# Side-chain swaps in a minibinder for YbgC

The target is the acyl-CoA thioester hydrolase YbgC from Planctomycetota.

Target sequence: MDTPKIPDFPHFVHETITRWSDEDRQGVLNNAVYMTLFEEARLGFSRMTEALEGGNFPFLLAQTNVRFVRPGRGGHSVRVEVSTTEVGRSSFRQAYRVRAENGDVWAEAEAALVCYDPATMETRPIPGDLREALEALMGD

Starting binder: SEEERERLIEVFRRALKIVKISMKDPNPANLRNALEQIKEILEKNGLPVEEIEKMLEEVDSGEIDKEKVLEIYEELKEYLSEELEEVEQ

In silico complex, binder last:
């Protein structure tokens, strides 16, 4: 499992608020909520990079690894930082960091996503315009 | 030198691409993040960042409406385009 490669300034930041009800029985942010936070951040990133097709996200999450650095809290403002770290032919990898308003990092993660054609359910190459956007952000 | 010129062209072209990507969903958070990314790119290439810092100050001065967001994006794009033209000549 590789350590996430997060640049000093992420490619995209999703700002949101954790909900009071997102806390588990121990009074800390439910670990499962991070998956929702990452998904919403990917949606925002996809909107900015015009990756949506007919309003739909044409990628499947193939793998996610999450490191829980500090317990999170409900009812707090957070920043979900998103960076693209690798771009393959049909897939790309992203790193995430959930950062509280005070600068504390609650979680770091990485994900692998695979582009697919929803009509055939087969993988397909990343669209050229999207690839160019991802590469410009990465500096490759 | 010719190599330095070509390197700088790519720096400014990349910065312009970042602005254009960010402008697809214009809002204060995306604008700020684009400005910070471009500042870092310029700093790492030994280029002045004063104009970017001025734009960051505008963004950080308080709540800015969408009209102001778009205005700053246009200022940023114009600035980077002018710098690119200077390097190309």
């Amino acid at each position: 499992m590789d350590t996430p490669k997060i640049p000093d300034f992420p490619h995209f930041v999703h700002e949101t608020i954790t909900r009071w009800s997102d806390e588990d029985r121990q009074g800390v942010l439910n670990n499962a909520v991070y998956m929702t936070l990452f998904e919403e951040a990917r949606l925002g990133f996809s909107r900015m990079t015009e990756a949506l097709e007919g309003g739909n996200f044409p990628f499947l999450l193939a793998q996610t690894n999450v490191r829980f650095v500090r317990p999170g809290r409900g009812g707090h403002s957070v920043r979900v930082e998103v960076s693209t770290t690798e771009v393959g032919r049909s897939s790309f990898r992203q790193a995430y960091r959930v950062r509280a308003e005070n600068g504390d990092v609650w979680a770091e993660a990485e994900a692998a996503l695979v582009c697919y054609d929803p009509a055939t359910m087969e993988t397909r190459p990343i669209p050229g315009d999207l690839r160019e956007a991802l590469e410009a952000l990465m500096g490759d | 030198s010719e190599e330095e010129r070509e390197r700088l062209i790519e720096v400014f072209r990349r910065a312009l691409k970042i602005v254009k990507i960010s402008m697809k969903d214009p809002n204060p958070a995306n604008l700020r993040n684009a400005l910070e990314q471009i500042k870092e790119i310029l700093e790492k290439n030994g280029l002045p960042v004063e104009e970017i810092e001025k734009m960051l100050e505008e963004v950080d001065s308080g709540e800015i409406d969408k009209e102001k967001v778009l205005e700053i994006y246009e200022e940023l794009k114009e600035y980077l385009s002018e710098e690119l033209e200077e390097v190309e000549q």

All structures and effects on binding described here are computed predictions, not laboratory measurements.

1. Could you say whether I18R/E36K is favourable for binding? No, it is predicted to be strongly unfavourable. In the starting design, the current lead, binder Ile18 on helix 1 grazes target Ala136 and Leu137, while Glu36 on helix 2 rests against target Phe9. The variant has no reliable pose. Positive charges may suit these nonpolar neighbours poorly, but neither swap can be singled out.

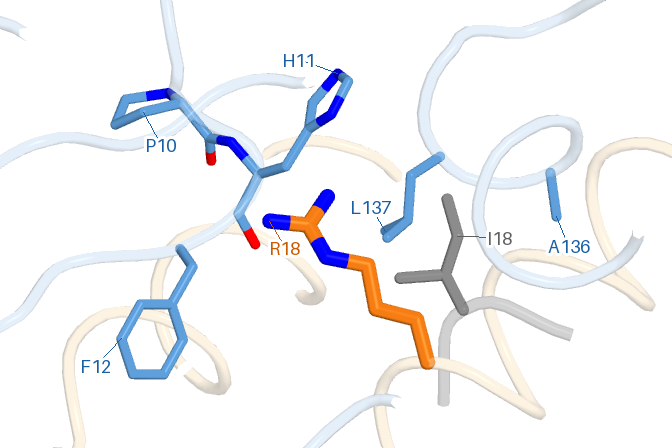
I18R is laid onto the earlier design's pose near target His11, Ala136 and Leu137, with the old side chain gray, the new one orange and target residues blue. In every panel, a dashed line is a polar contact in that particular model; the description keeps to bonds found in a majority of the models.

2. What verdict would you give N30H/E40M? Unfavourable: predicted binding drops sharply. Binder Asn30, on helix 2, brushes target Phe12 and Met48. Glu40, on the same helix, lies against target Asp8 and Phe9. Methionine removes a negative charge beside Asp8, yet the variant finds no dependable placement, and the old contacts do not explain why.

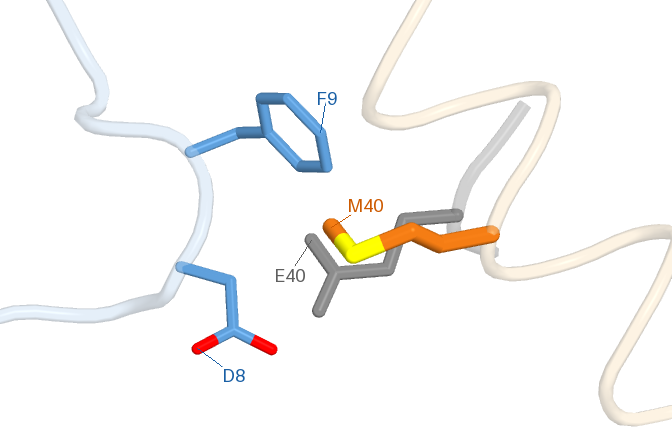
E40M is laid onto the earlier design's pose beside target Asp8 and Phe9.

3. How does K24V/A29F compare with the current lead? Its predicted affinity falls far short. Binder Lys24, on helix 1, forms a salt bridge with target Glu50, which valine cannot make. Binder Ala29, on helix 2, only skims target Glu15, and phenylalanine adds considerable bulk there. Either change could account for the absence of a convincing pose.

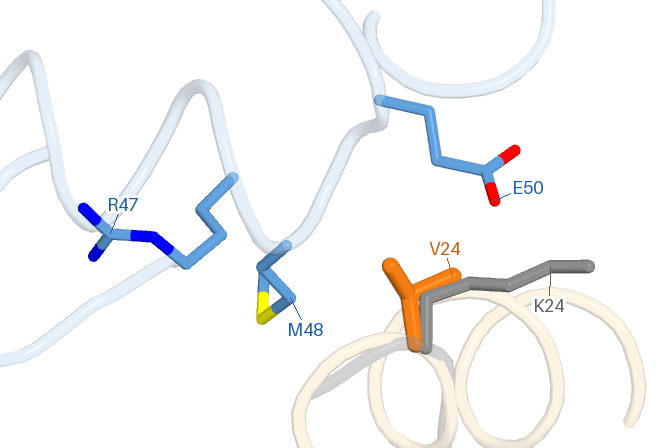
K24V is laid onto the earlier design's pose near target Met48 and Glu50.

4. Is D25A a favourable change? No, the prediction is much worse. Binder Asp25 sits in the loop between the first two helices and leans on target Met48. Alanine would seem a reasonable neighbour for methionine, but the variant cannot be placed with confidence. In this design the aspartate seems to contribute something its contacts do not reveal.

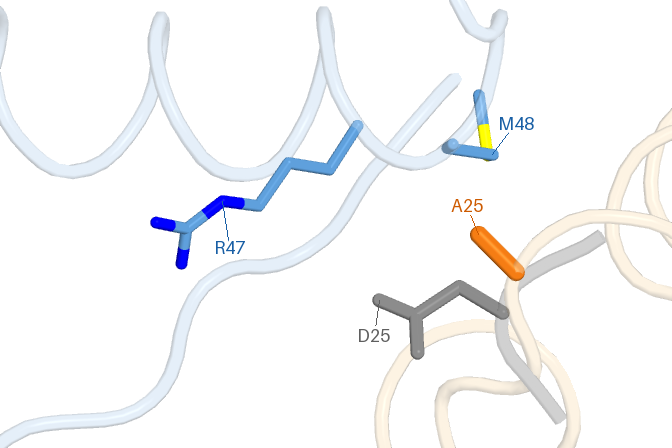
D25A is shown with target Arg47 and Met48.

5. What is the verdict on E36L/Q37K? Unfavourable: modelled binding goes down. Binder Leu36 keeps the contact with target Phe9. Next door, Gln37 lightly touches target Phe9, Pro10, His11 and Leu137, whereas Lys37 skims Leu137, Met138 and Gly139. Binder Ile18 and Ala29 gain packing on target Ala136 and Val13, respectively, and binder Glu40 no longer sits close to target Asp8. However, binder Arg14 loses its hydrogen bond to the backbone of target Leu137, which may outweigh those gains.

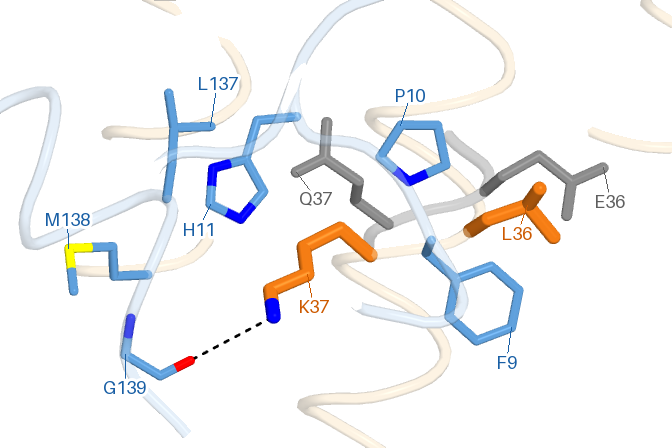
Q37K and E36L are shown with target Phe9, Pro10, His11 and Leu137 to Gly139.

6. How does R14A/E40Q measure up to the current lead? It is predicted to fall well short. Binder Arg14, on helix 1, donates hydrogen bonds to the backbone of target Ala136 and Leu137 and touches Gly139. Alanine can make no such side-chain bonds, while glutamine at binder position 40 removes the charge near target Asp8. No trustworthy pose emerges. Losing the arginine is the likelier cause, though this step alone cannot show it.

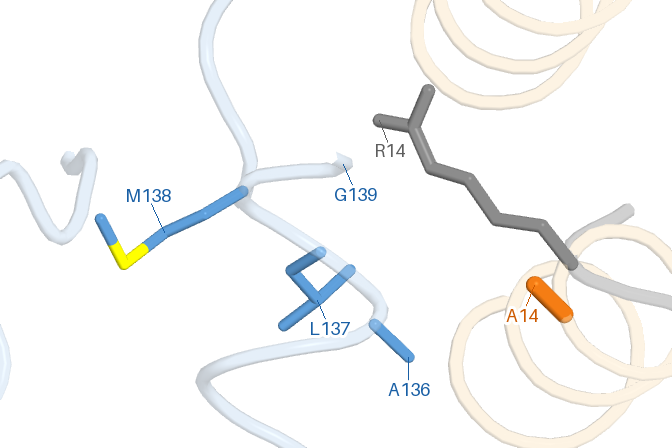
R14A is shown with target Ala136, Leu137, Met138 and Gly139.

7. Would you call R14K favourable? No, it is expected to weaken binding. Binder Lys14 keeps the positive charge but only grazes target Leu137, and the backbone hydrogen bonds disappear. New packing of binder Asn33 on target Val13 does not compensate. Arginine's longer reach and forked hydrogen-bonding tip probably suit the exposed carbonyls at the end of this target helix.

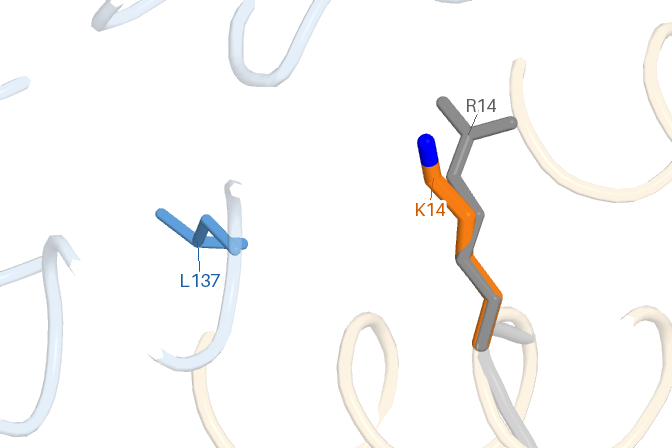
R14K is shown beside target Leu137, with the old binder laid onto the new pose.

8. What verdict does E40Q earn? Neutral: predicted binding is about flat, and the swap is not kept. Binder Gln40 still touches target Phe9, but loses both the contact with Asp8 and the like-charge pairing. That repulsion apparently costs little. The result also points to R14A as the main problem in step 6.

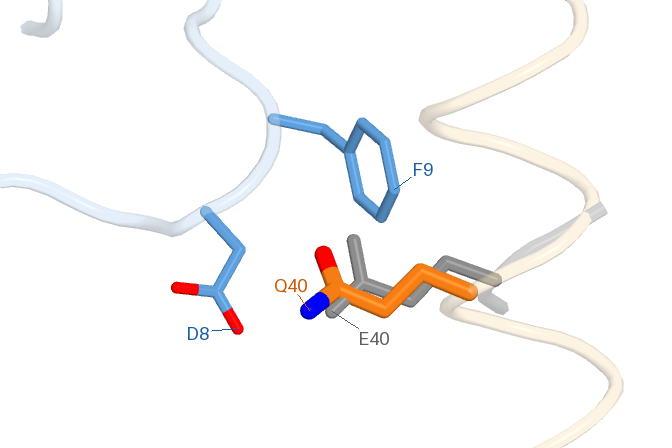
E40Q is shown with target Asp8 and Phe9.

9. How does K17L/A29E/E36A compare with the current lead? Its computed affinity is far lower. Binder Lys17, on helix 1, rests on target Ala136, and leucine shortens it and removes its charge. Binder Glu29 brings an acid to a position near target Glu15, while Ala36 offers less surface to target Phe9. With no reliable pose, these possible costs cannot be separated.

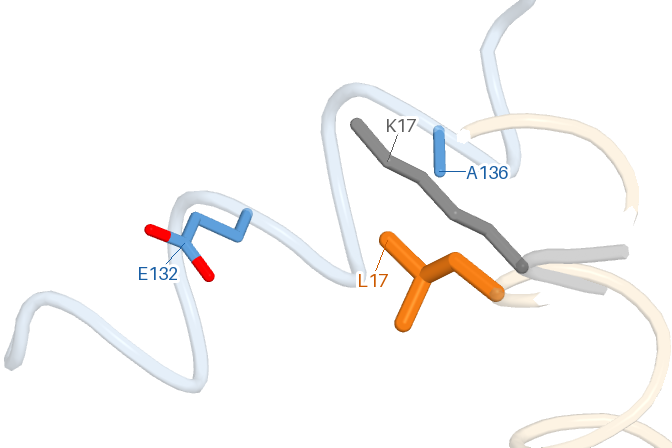
K17L is shown with target Glu132 and Ala136.

10. Could you say whether S22F is favourable? Yes, it is predicted to improve binding, and it becomes the current lead. Binder Ser22, on helix 1, scarcely reaches target Met48. Phe22 nestles against target His11, Met48 and Leu137, bridging a strand and two helices. Binder Ile18 now settles on target Ala136 and Leu137, and binder Ala29 on target Glu15. The ring probably fills a largely hydrophobic space that serine leaves empty.

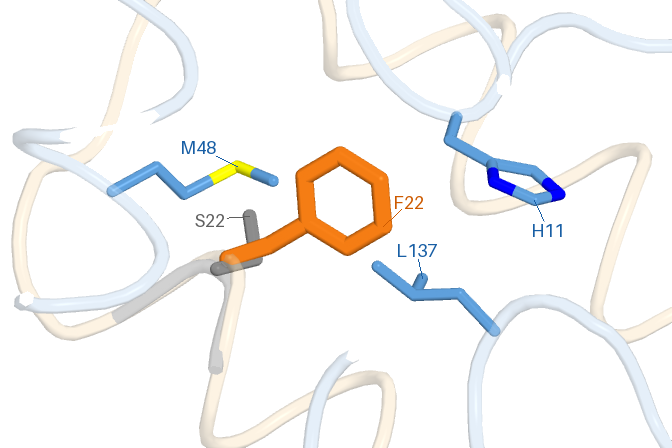
S22F is shown with target His11, Met48 and Leu137.

11. What verdict would you give F22S/A29Q/E36R? Unfavourable: modelled binding falls steeply. Back to serine, binder position 22 gives up the ring's packing. Binder Ile18 loses its hold on target Ala136 and Leu137, as does binder Asn30 on target Phe12. Binder Arg36 trades contact with target Phe9 for a like charge near target Arg79. Binder Gln29 gains a hydrogen bond to the backbone of target Val13, which binder Asn33 also now touches, but this is not enough. Step 10 suggests that removing the ring explains part of the loss.

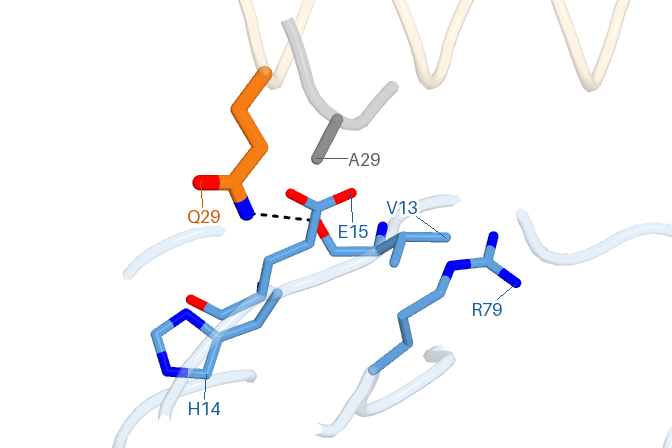
A29Q is shown with target Val13, His14, Glu15 and Arg79.

12. How does I21K/E40V fare against the current lead? It trails by a wide margin in predicted affinity. Binder Ile21, on helix 1, sits against target Met48, Ala133 and Leu137, so lysine puts a charge into a hydrophobic patch. Valine also shortens the binder's side chain at position 40, beside target Phe9. No credible pose remains. Burying a charge is a plausible cause, but that swap is not tested alone.

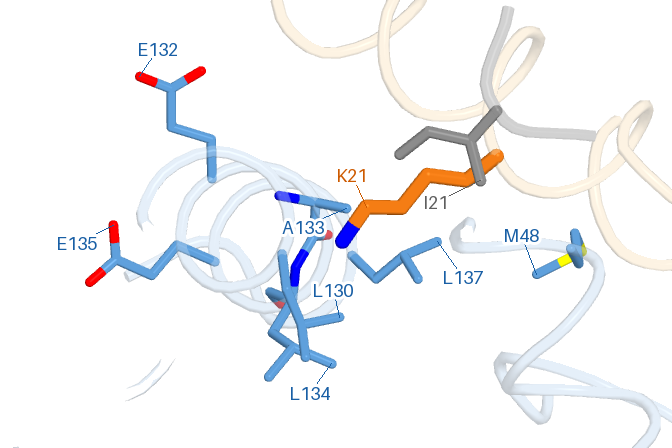
I21K is laid onto the earlier design's pose near target Met48, Ala133 and Leu137.

13. Is I21T/K24L favourable? No, it is predicted to be very unfavourable. Threonine makes binder position 21 smaller and more polar against the same hydrophobic patch. Leucine at binder position 24 cannot form the salt bridge with target Glu50. The variant has no dependable placement, and either loss could be responsible.

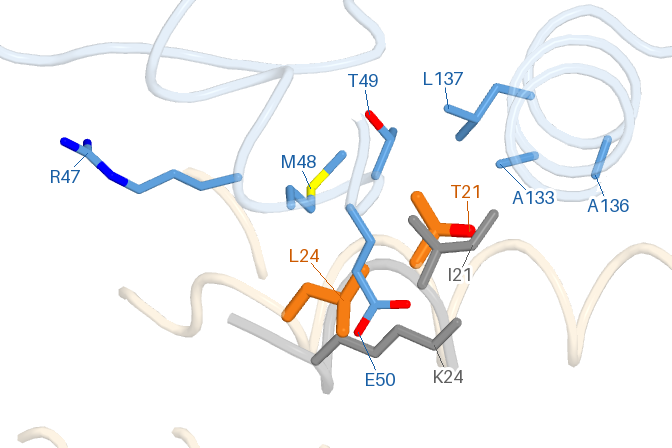
I21T and K24L are laid onto the earlier design's pose near target Met48, Glu50, Ala133 and Leu137.

14. What is the verdict on I21G/Q37E? Unfavourable: expected binding drops greatly, with no convincing pose. Glycine removes the side chain at binder position 21 and may loosen helix 1. In the current lead, binder Gln37 hydrogen-bonds to the backbone of target Pro10, and charged glutamate lacks its amide donor. Three different replacements of Ile21 now accompany large losses, although each comes with a second swap.

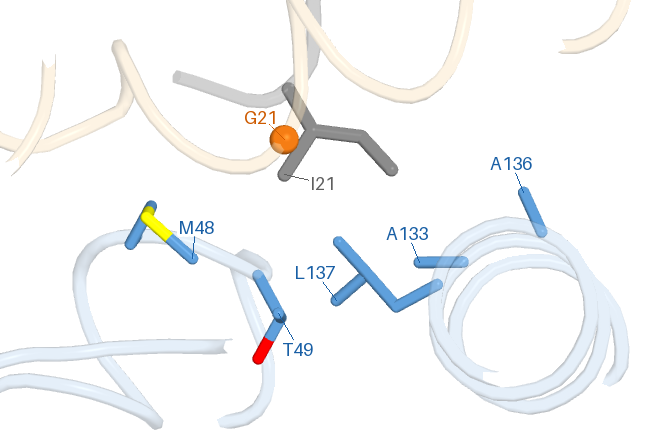
I21G is laid onto the earlier design's pose near target Met48, Ala133 and Leu137.

15. How does D25M/Q37I compare with the current lead? It is predicted to fall far behind. Methionine puts a longer side chain at binder position 25, beside target Met48. Isoleucine at binder position 37 gives up the hydrogen bond to target Pro10. The complex cannot be modelled reliably, leaving it unclear which change matters more.

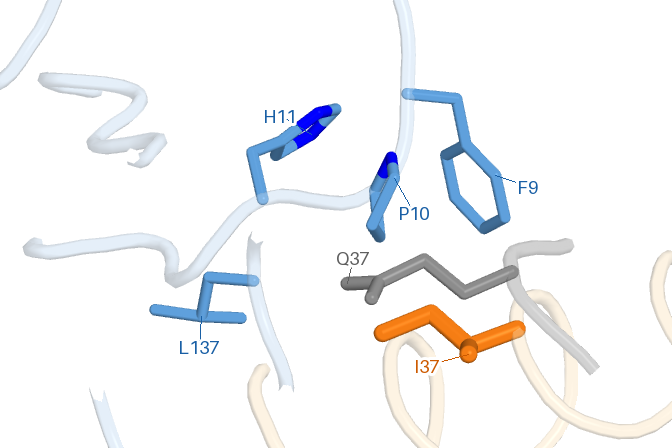
Q37I is shown with target Phe9, Pro10, His11 and Leu137.

16. Would you call E10K/Q37I/E85A favourable? Yes, predicted binding improves, and all three swaps enter the current lead. Binder Ile37 exchanges the hydrogen bond to target Pro10 for packing on Phe9, a natural partner for a nonpolar side chain. Binder positions 10 and 85, on helices 1 and 4, make no steady target contact before or after, but could act through overall charge or helix stability. No single swap gets the credit, though tolerance of Ile37 here casts suspicion on D25M in step 15.

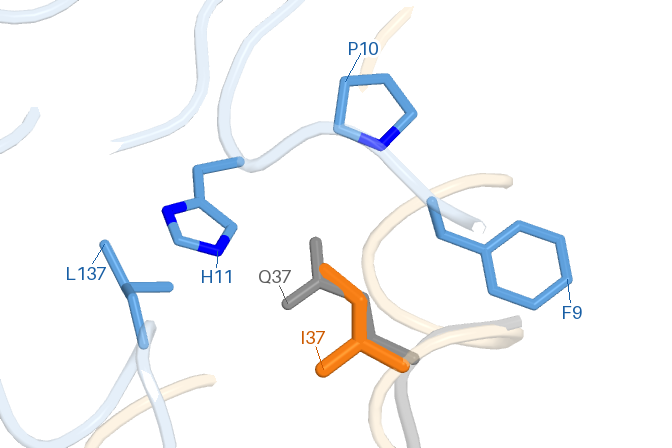
Q37I is shown with target Phe9, Pro10, His11 and Leu137.

17. What verdict does D25A/E36L earn? Favourable: computed binding goes up, and both swaps join the current lead. Binder Ala25 keeps the contact with target Met48 and adds one with Phe12. Binder Leu36 stays on target Phe9, offering the ring a nonpolar partner in place of an acid. Yet D25A alone fares badly in step 4, and E36L is part of the loss in step 5. Their value seems to depend on context, perhaps on each other or on the binder's Phe22 and Ile37.

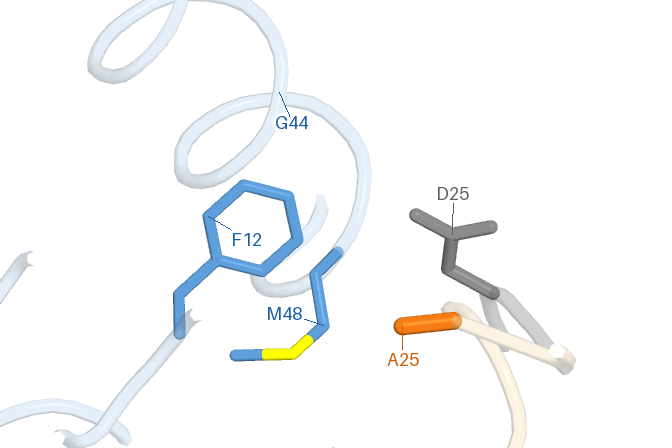
D25A is shown with target Phe12, Gly44 and Met48.

18. How does I18V/E40R/M55Y compare with the current lead? It falls short in predicted affinity and is not kept. The smaller binder Val18 retains target Ala136 but loses Leu137. Binder Arg40 stays on target Phe9, sheds the like-charge pairing with Asp8 and hydrogen-bonds to the backbone of Met138. Binder position 55, on helix 3, has no steady target contact either way. Binder Ile37 gains target His11, and binder Lys44 forms a salt bridge with target Asp140. But binder Arg14 loses its bond to target Leu137, and the weakened grip on that residue may outweigh the additions.

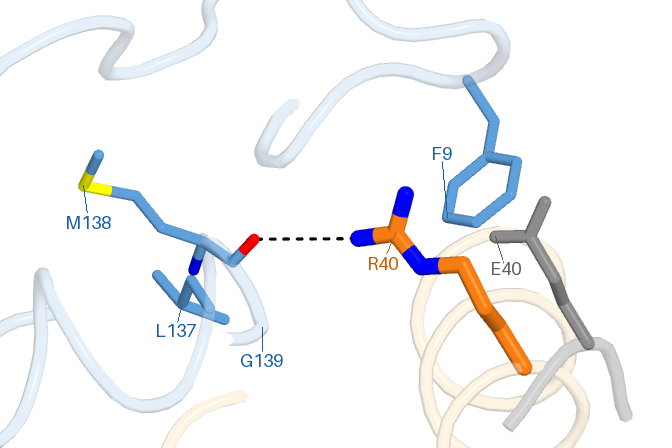
E40R is shown with target Phe9, Leu137, Met138 and Gly139.

The best design is the one from step 17, carrying E10K/S22F/D25A/E36L/Q37I/E85A. It is predicted to bind far better than the start, with a confidently modelled interface.

Final binder: SEEERERLIKVFRRALKIVKIFMKAPNPANLRNALLIIKEILEKNGLPVEEIEKMLEEVDSGEIDKEKVLEIYEELKEYLSEELAEVEQ

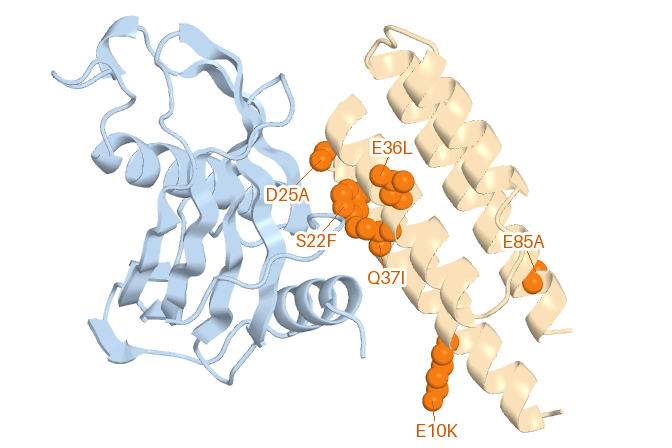
The final complex is shown with the target pale blue, the binder pale orange and the side chains that differ from the start as orange spheres.

The predictions favour a hydrophobic centre on the binder's first helix. Ile18, Ile21 and an aromatic ring at position 22 together cover target His11, Met48, Ala133, Ala136 and Leu137. Around them, binder Arg14 bonds to the backbone of target Ala136 and Leu137, and binder Lys17 and Lys24 pair with target Glu132 and Glu50, respectively. The evidence is most direct for Phe22 and Arg14, both probed by single swaps.

On the binder's loop and second helix, the favoured design has small residues at 25 and 29 and asparagines at 30 and 33, lining target Pro10, Phe12 and Val13, with Asn30 bonding to the Val13 backbone. Nonpolar side chains at binder positions 36 and 37 meet target Phe9. These choices, Ala25 especially, are supported only in combination, and neutralising binder Glu40 brings no predicted gain.

The predictions argue against replacing binder Arg14, even with lysine, or disturbing its backbone bonds. More tentatively, since the swaps come in groups, they discourage shrinking or charging binder positions 18 and 21, removing Lys17 or Lys24, enlarging position 25 or 29, and putting a positive charge at 36, within reach of target Arg79.